Engineer: The target is ribonuclease VapC from Thermoproteota.

Target sequence: MYTEYLLDASAIYPLLLELRERFIDYAHRFSVLDLTIYEVGNTLLKEFKRGRISNLRAIVELFNEIFSYVNIVRTHIDIPKIVELALNENLTFYDASYIYTARQLGIKLVTDDKDLLRFPESINTQTLIEILTRESEESR

Starting minibinder: NSSAERRRALKELLKMLFDEAENKRRRRRRRGGDDDDDDVDSFFEEFGDFSPDEADEYLSILRRLRRR

This is the structural model for those sequences.
């Protein structure tokens, strides 16, 4: 399945905060990696252990439902090419996987991570929000 | 159909959660100076503190939508 925007974990939370329930209206245009789901799941556990989440079951089920509306990328993971990119750009394998995937799919990476924002494939979450808002206003 | 019904119910649940978080913020009144805004921290300030009754209601809605 093909979409317009690849989100990393750093993008999930600000997009939900700003778009609120409208996130679901745009979700069919979003992709994530399996890695993204692991990152969010680990954050939920950490925030629960820090005392920030009072009802873990509810928030876990909520995110599970949200992720059912987002495309999960199912491309082959090319370890040699991702390692080469990570070494050339001084990235972790995880960060390089986002850039590599955005390039392979020909879509933008949406991220607020400064290490990833320097790439031409990248836009930050505020830019995406402005794009989506402008589209809504022009459709009126 | 049940897919459109699930989508609408999820949107309603999200709206309810964000509206409640906003009401709690207004009652608490933020003090200036302590917000090193991390988007993760901001998000979990809004979603992290459900009442038990509200959590049960939301779980009931989600379980009904899955129909398993």
């Amino acid at each position: 399945m093909y979409t317009e925007y690849l989100l990393d974990a750093s993008a999930i939370y600000p997009l939900l905060l700003e778009l609120r329930e409208r996130f679901i209206d745009y979700a069919h245009r979003f992709s994530v990696l399996d890695l993204t789901i692991y990152e969010v799941g680990n954050t939920l556990l950490k925030e629960f252990k820090r005392g920030r989440i009072s009802n873990l079951r509810a928030i876990v089920e909520l995110f599970n439902e949200i992720f059912s509306y987002v495309n999960i990328v199912r491309t082959h993971i090319d370890i040699p090419k991702i390692v080469e990119l990570a070494l050339n750009e001084n990235l972790t394998f995880y960060d390089a996987s986002y850039i590599y995937t955005a390039r392979q799919l020909g879509i933008k990476l949406v991220t607020d991570d400064k290490d990833l924002l320097r790439f031409p494939e990248s836009i930050n979450t505020q830019t995406l929000i402005e794009i989506l808002t402008r589209e809504s206003e022009e459709s009126r | 159909n049940s897919s459109a019904e699930r989508r609408r119910a999820l949107k309603e649940l999200l709206k309810m959660l964000f509206d409640e978080a906003e009401n709690k913020r207004r009652r608490r009144r933020r003090r200036g100076g302590d917000d090193d805004d991390d988007d993760v921290d901001s998000f979990f300030e809004e979603f992290g503190d459900f009442s038990p009754d509200e959590a049960d209601e939301y779980l009931s809605i989600l379980r009904r939508l899955r129909r398993r």

Analyst: All structures and binding effects here are computed, not measured.

Engineer: The first trial is D39A. Binder Asp39 rests against target Pro14, near the like charge of target Asp112. Does the mutation weaken the interaction?

Analyst: No, predicted binding is essentially unaffected, so the starting design remains the baseline. Ala39 keeps the Pro14 contact and removes the charge repulsion, which apparently costs little.

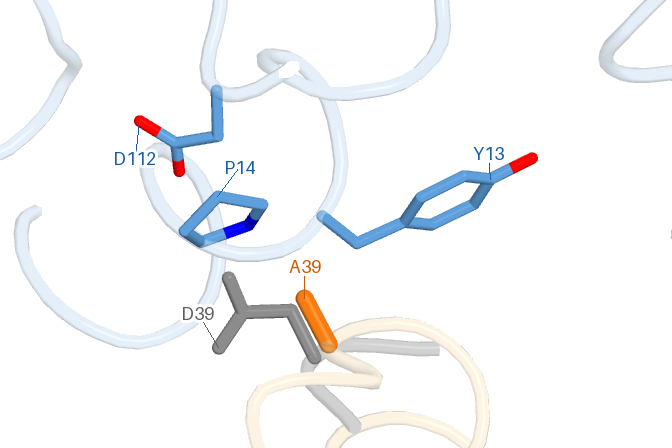
D39A, with the old side chain gray, the new one orange, and target Tyr13, Pro14 and Asp112 blue. Throughout, dashed lines are the polar contacts of just the one model drawn; only those that persist from model to model count as bonds in the text.

Engineer: Binder Asp49, in a loop, grazes target Arg52 and Ser54. What is the expected affinity change for D49L?

Analyst: None to speak of, and the baseline stands. Leu49 finds no lasting contact, suggesting that this side chain contributes little.

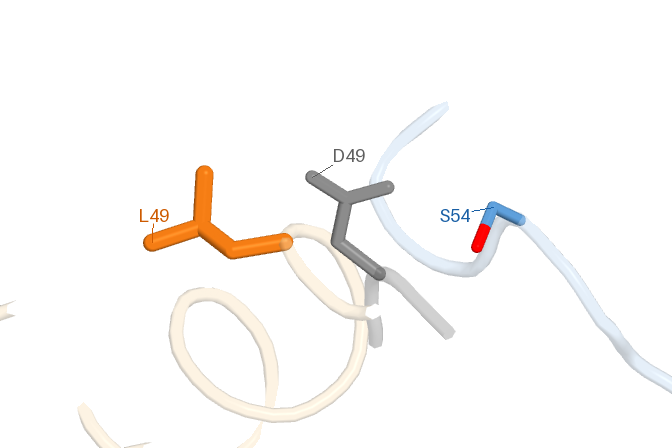
D49L beside target Ser54.

Engineer: Binder Arg7 packs against and hydrogen-bonds with target Ile24 and Tyr69, and forms a salt bridge with Asp25. Binder Val40 touches target Tyr13. Rate R7I plus V40A as positive, negative or null for affinity.

Analyst: Negative, by prediction, so both are dropped. Ile7 retains only the Tyr69 packing, and Ala40 has no stable partner. Either loss could be responsible.

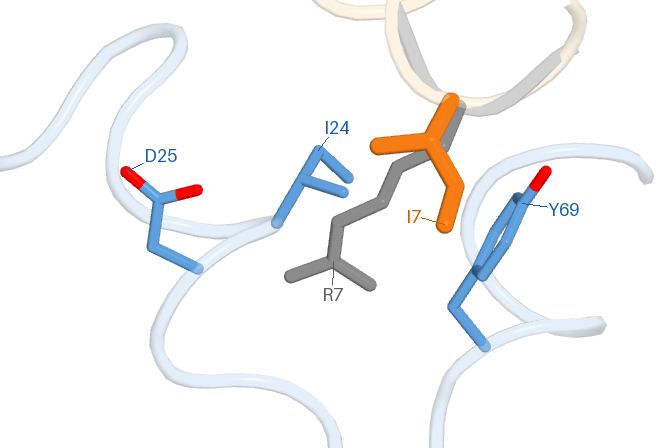
R7I with target Ile24, Asp25 and Tyr69.

Engineer: Arg68, at the binder's end, has no steady contact with the target. Claim: R68M binds better than the baseline. Agree or disagree?

Analyst: Agree, it is predicted to bind better and becomes the baseline. Met68 makes no steady contact either. Elsewhere, binder Lys11, Leu62 and Leu65 gain packing against target Asp25, Leu62 and Glu65 respectively, while binder Leu10 leaves target Ile66. The effect may be indirect, since nothing local explains it.

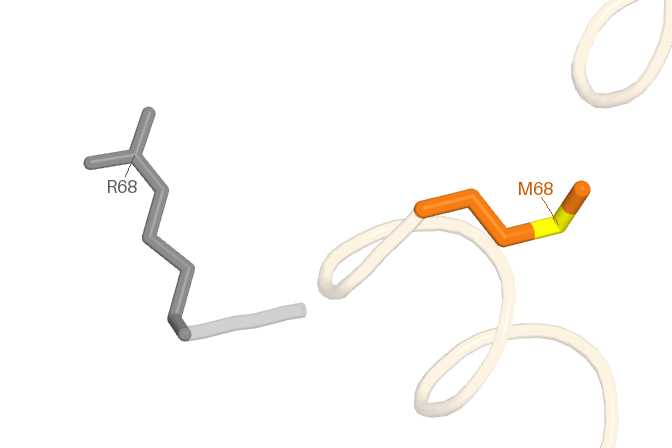
R68M, with the old binder laid onto the new pose and no target residue close enough to draw.

Engineer: Next, D39A comes with V40Y. Binder Asp39 sits by target Pro14 and Asp112, and binder Val40 against target Tyr13. Is this variant predicted to improve on the baseline?

Analyst: Yes, and both mutations carry forward. Ala39 still meets Pro14, while Tyr40 spans target Tyr13, Thr43 and Glu47, hydrogen-bonding to the last. Since D39A alone is neutral in the starting design, the likelier cause is tyrosine, whose ring adds surface and whose hydroxyl suits a carboxylate.

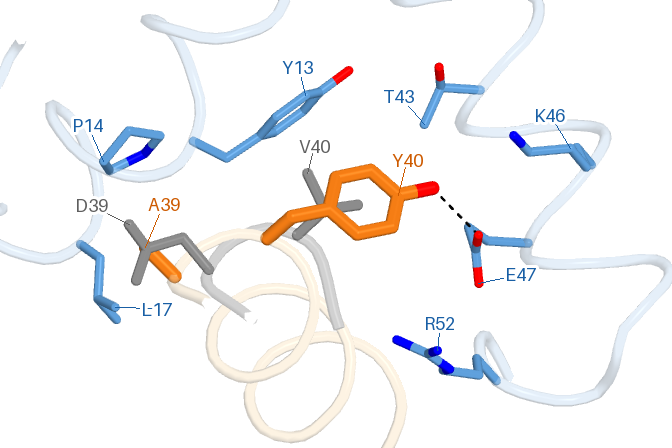
V40Y and D39A amid target residues including Tyr13, Pro14, Thr43 and Glu47.

Engineer: Binder Glu46, in the second helix, only brushes target Leu17. Does E46L weaken or strengthen binding?

Analyst: It strengthens predicted binding and joins the baseline. Leu46 also just brushes Leu17. Nearby, binder Phe50 gains packing against target Ile59, and hydrogen bonds to target Ser54 rearrange. A nonpolar residue may suit this hydrophobic edge better than a charge, though its direct contact doesn't establish that.

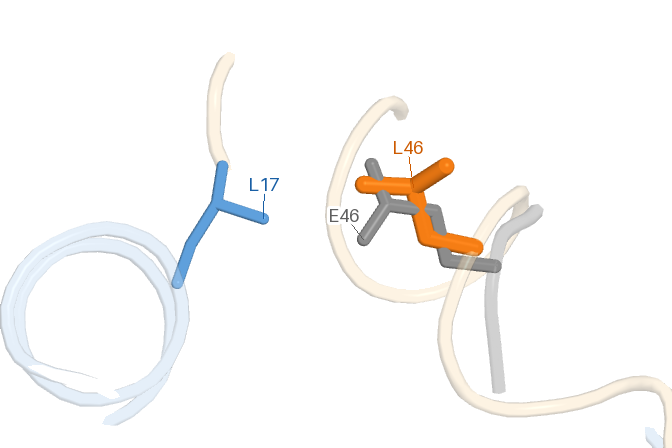
E46L beside target Leu17.

Engineer: Binder Phe44 nestles among target Tyr13, Thr43, Leu44, Glu47 and Ile53. Does F44M weaken the interaction?

Analyst: No, the computed interaction is about as strong, and Phe44 stays. Met44 touches target Tyr13, Glu47 and Arg52, so a flexible hydrophobic chain seems an adequate substitute for the ring.

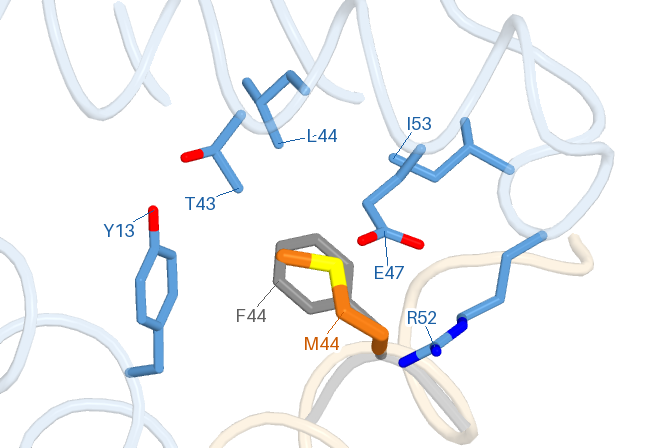
F44M with target Tyr13, Thr43, Leu44, Glu47, Arg52 and Ile53.

Engineer: Binder Ser51 is a loop residue with no regular target partner. What affinity change is expected for S51T?

Analyst: Hardly any, so it isn't kept. Thr51 has no partner either. Hydrogen bonds to target Ser54 shift from binder Gly48 and Asp49 to binder Phe47, apparently an even trade.

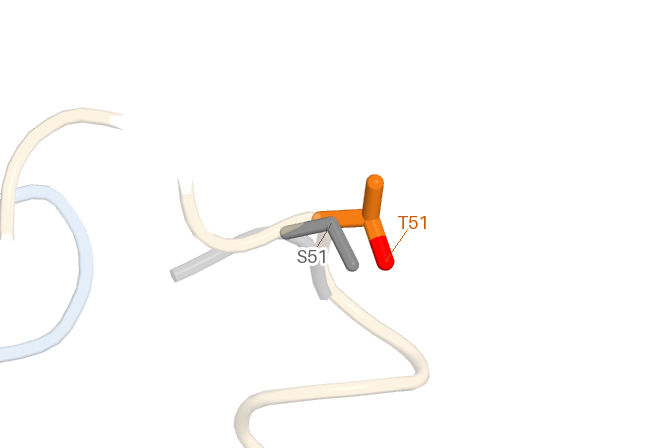
S51T, with no target residue near enough to draw.

Engineer: Binder Phe47 lies against target Ile59 and Leu62. Is F47A positive, negative or null for affinity?

Analyst: Positive, the predictions say, making this the new baseline. Ala47 still touches Ile59, and its backbone now hydrogen-bonds with target Ser54. The backbone of binder Gly48 switches from Ser54 to target Arg52, and binder Phe43 regains target Leu17. Removing the ring plausibly lets the helix end settle against the target's loop, outweighing the lost packing.

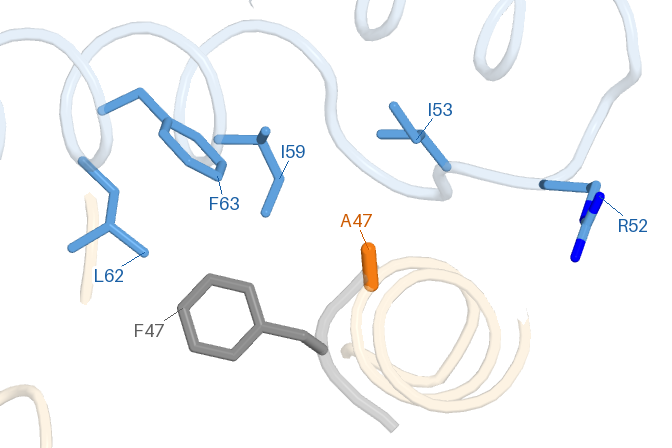
F47A with target Arg52, Ile53, Ile59, Leu62 and Phe63.

Engineer: Binder Ser42 skims target Leu17. Claim: S42Q is a better binder than the baseline. Agree or disagree?

Analyst: Disagree; it is modelled as about equal and is set aside. Gln42 also just skims Leu17, so the extra length seems to add nothing.

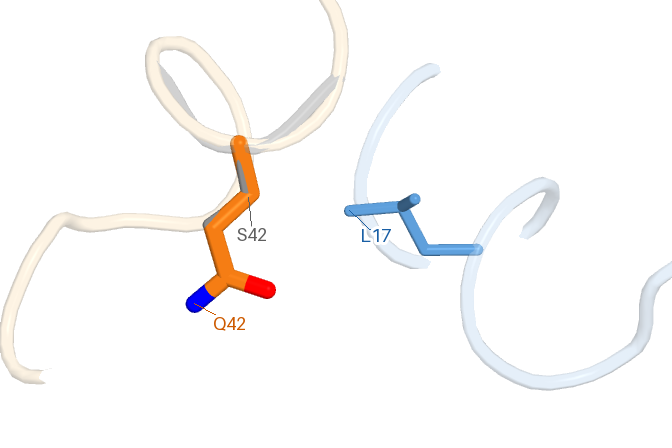
S42Q beside target Leu17.

Engineer: Binder Arg6 forms a salt bridge with target Glu65. Is R6K predicted to be an improvement?

Analyst: No, roughly equal, and Arg6 remains. Lys6 keeps the charge but only lightly touches target Glu65 and Tyr69, which suggests that the bridge itself is dispensable.

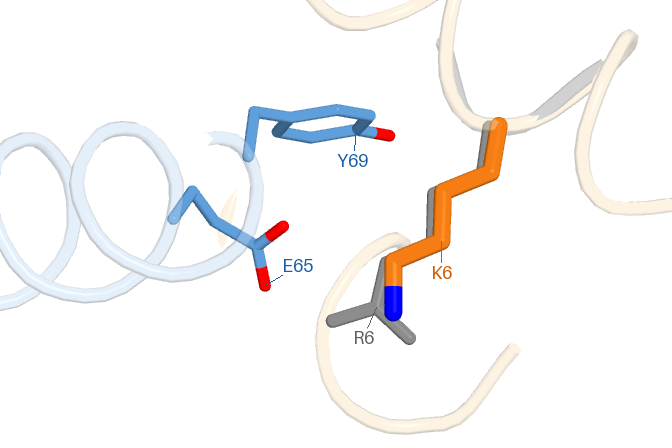
R6K with target Glu65 and Tyr69.

Engineer: S51T returns on the current baseline, where binder Ser51 still lacks a steady contact. Does it weaken or strengthen binding?

Analyst: Neither; predicted binding holds steady, and so does the baseline. Thr51 again fails to engage the target, probably leaving its added methyl nothing to pack against.

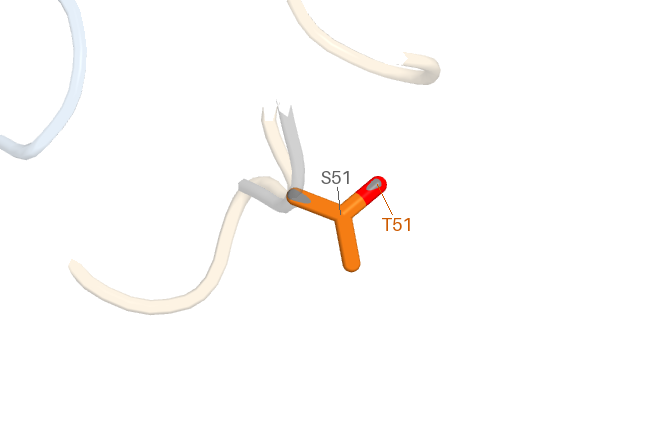
S51T, with no target residue within drawing distance.

Engineer: Binder Leu59, in the third helix, packs against target Arg57, Ala58 and Glu61. Does L59F weaken the interaction?

Analyst: Yes, predicted binding is far weaker, and Leu59 is retained. Phe59 contacts target Glu61 and Leu62 instead. Binder Ala47 loses its hydrogen bonds to target Ser54, and binder Phe18 loses target Leu17. The ring is probably too bulky here and shifts the binder.

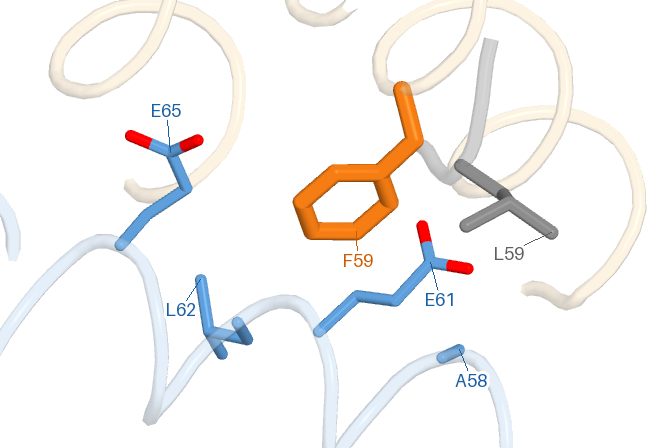
L59F, with the old binder laid onto the new pose, near target Ala58, Glu61, Leu62 and Glu65.

Engineer: Binder Phe50 touches target Ile59, and its backbone hydrogen-bonds to target Ser54. What is the expected affinity change for F50Y?

Analyst: A predicted decrease, so the baseline stands. Tyr50 keeps that bond, packs against target Asn55 and Ala58, and hydrogen-bonds to the backbone of Asn55 and Ile59. However, binder Ala47 and Gly48 lose their bonds to target Ser54 and Arg52. Accommodating the hydroxyl may disturb the loop's fit.

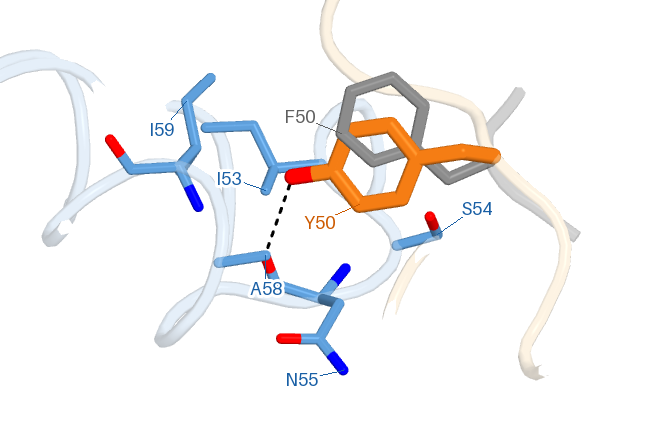
F50Y with target Ile53, Ser54, Asn55, Ala58 and Ile59.

Engineer: F50I replaces the same binder Phe50, next to target Ser54 and Ile59. Rate it as positive, negative or null.

Analyst: Most likely null, as computed, and Phe50 stays. Ile50 loses the Ile59 packing but keeps the Ser54 bond, and the neighboring backbone bonds survive. The position appears not to need a ring.

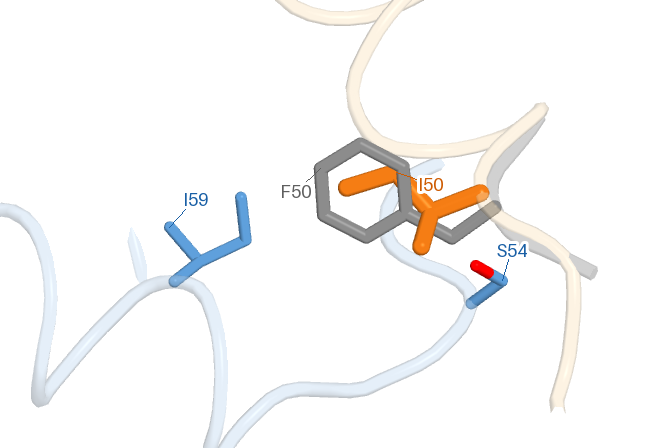
F50I with target Ser54 and Ile59.

Engineer: Now F44M comes with P52E. Binder Phe44 contacts target Tyr13, Thr43, Leu44, Glu47 and Ile53, while binder Pro52 has no stable partner. Claim: this pair beats the baseline. Agree or disagree?

Analyst: Disagree; predicted binding is about equal, and neither is adopted. Met44 meets target Tyr13, Glu47 and Arg52, while binder Glu52 stays unengaged. The backbone bonds of binder Ala47 and Gly48 vanish here too, so their loss alone probably doesn't explain F50Y.

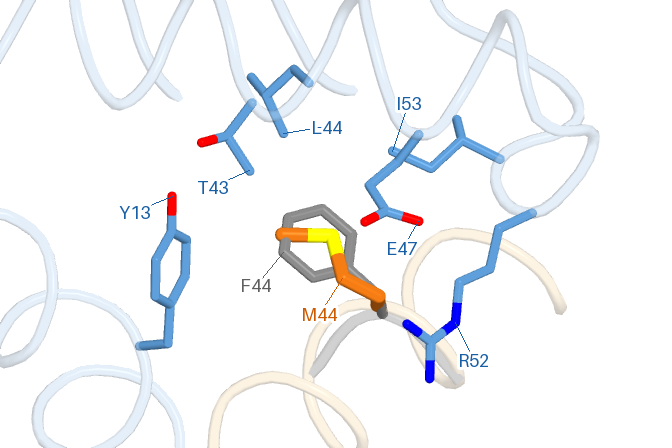
F44M among target Tyr13, Thr43, Leu44, Glu47, Arg52 and Ile53.

Engineer: With binder Phe44 in that same pocket, is F44M alone predicted to improve on this baseline?

Analyst: No, it is roughly equal and isn't carried forward. Met44 touches target Tyr13, Glu47, Arg52 and Ile53. The same backbone bonds disappear, perhaps offset by new packing of binder Ala47 against target Ile53 and binder Leu14 against target Leu62.

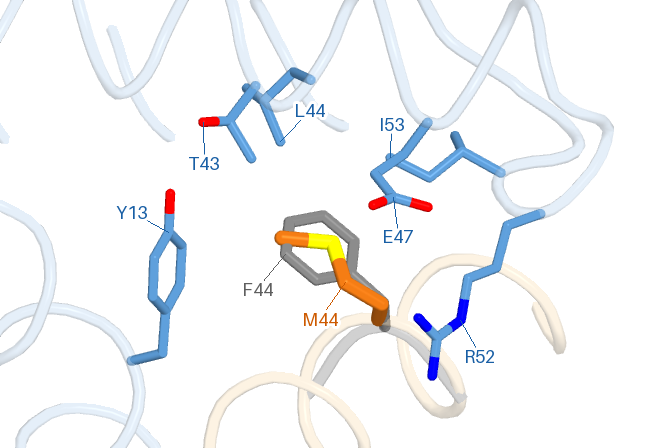
F44M alongside target Tyr13, Thr43, Leu44, Glu47, Arg52 and Ile53.

Engineer: Which design is best overall?

Analyst: The one carrying D39A, V40Y, E46L, F47A and R68M. It is predicted to bind far better than the start, with a confidently modelled interface.

Final sequence: NSSAERRRALKELLKMLFDEAENKRRRRRRRGGDDDDDAYDSFFELAGDFSPDEADEYLSILRRLRRM

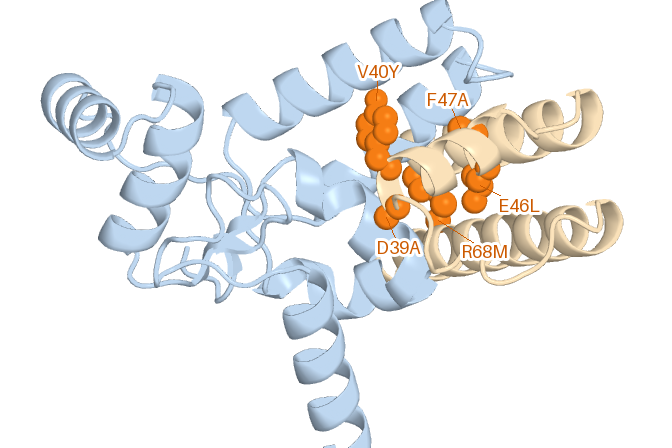
The final complex, with the target pale blue, the binder pale orange and the changed side chains as orange spheres.

Engineer: What does this target want from a binder?

Analyst: The predictions favor hydrophobic packing bordered by polar contacts. In the binder's first helix, Arg7, Leu10 and Leu14 gather around target Ile24, while binder Phe18 and Phe43 cover target Leu16 and Leu17. Binder Lys11, Asp19, Asp41 and Arg66 form salt bridges with target Asp25, Arg20, Arg52 and Glu61 respectively. None of these positions is tested alone.

At the binder positions that vary, the predictions favor tyrosine at 40 to reach target Glu47, leucine over glutamate at 46, and a small residue at 47 beside the target's loop. Phenylalanine or methionine serves at 44, and phenylalanine or isoleucine at 50. Methionine is preferred at 68, for unclear reasons.

They disfavor trimming binder positions 7 and 40 together, adding a hydroxyl to the ring at 50 and, above all, replacing binder Leu59 with the bulkier phenylalanine.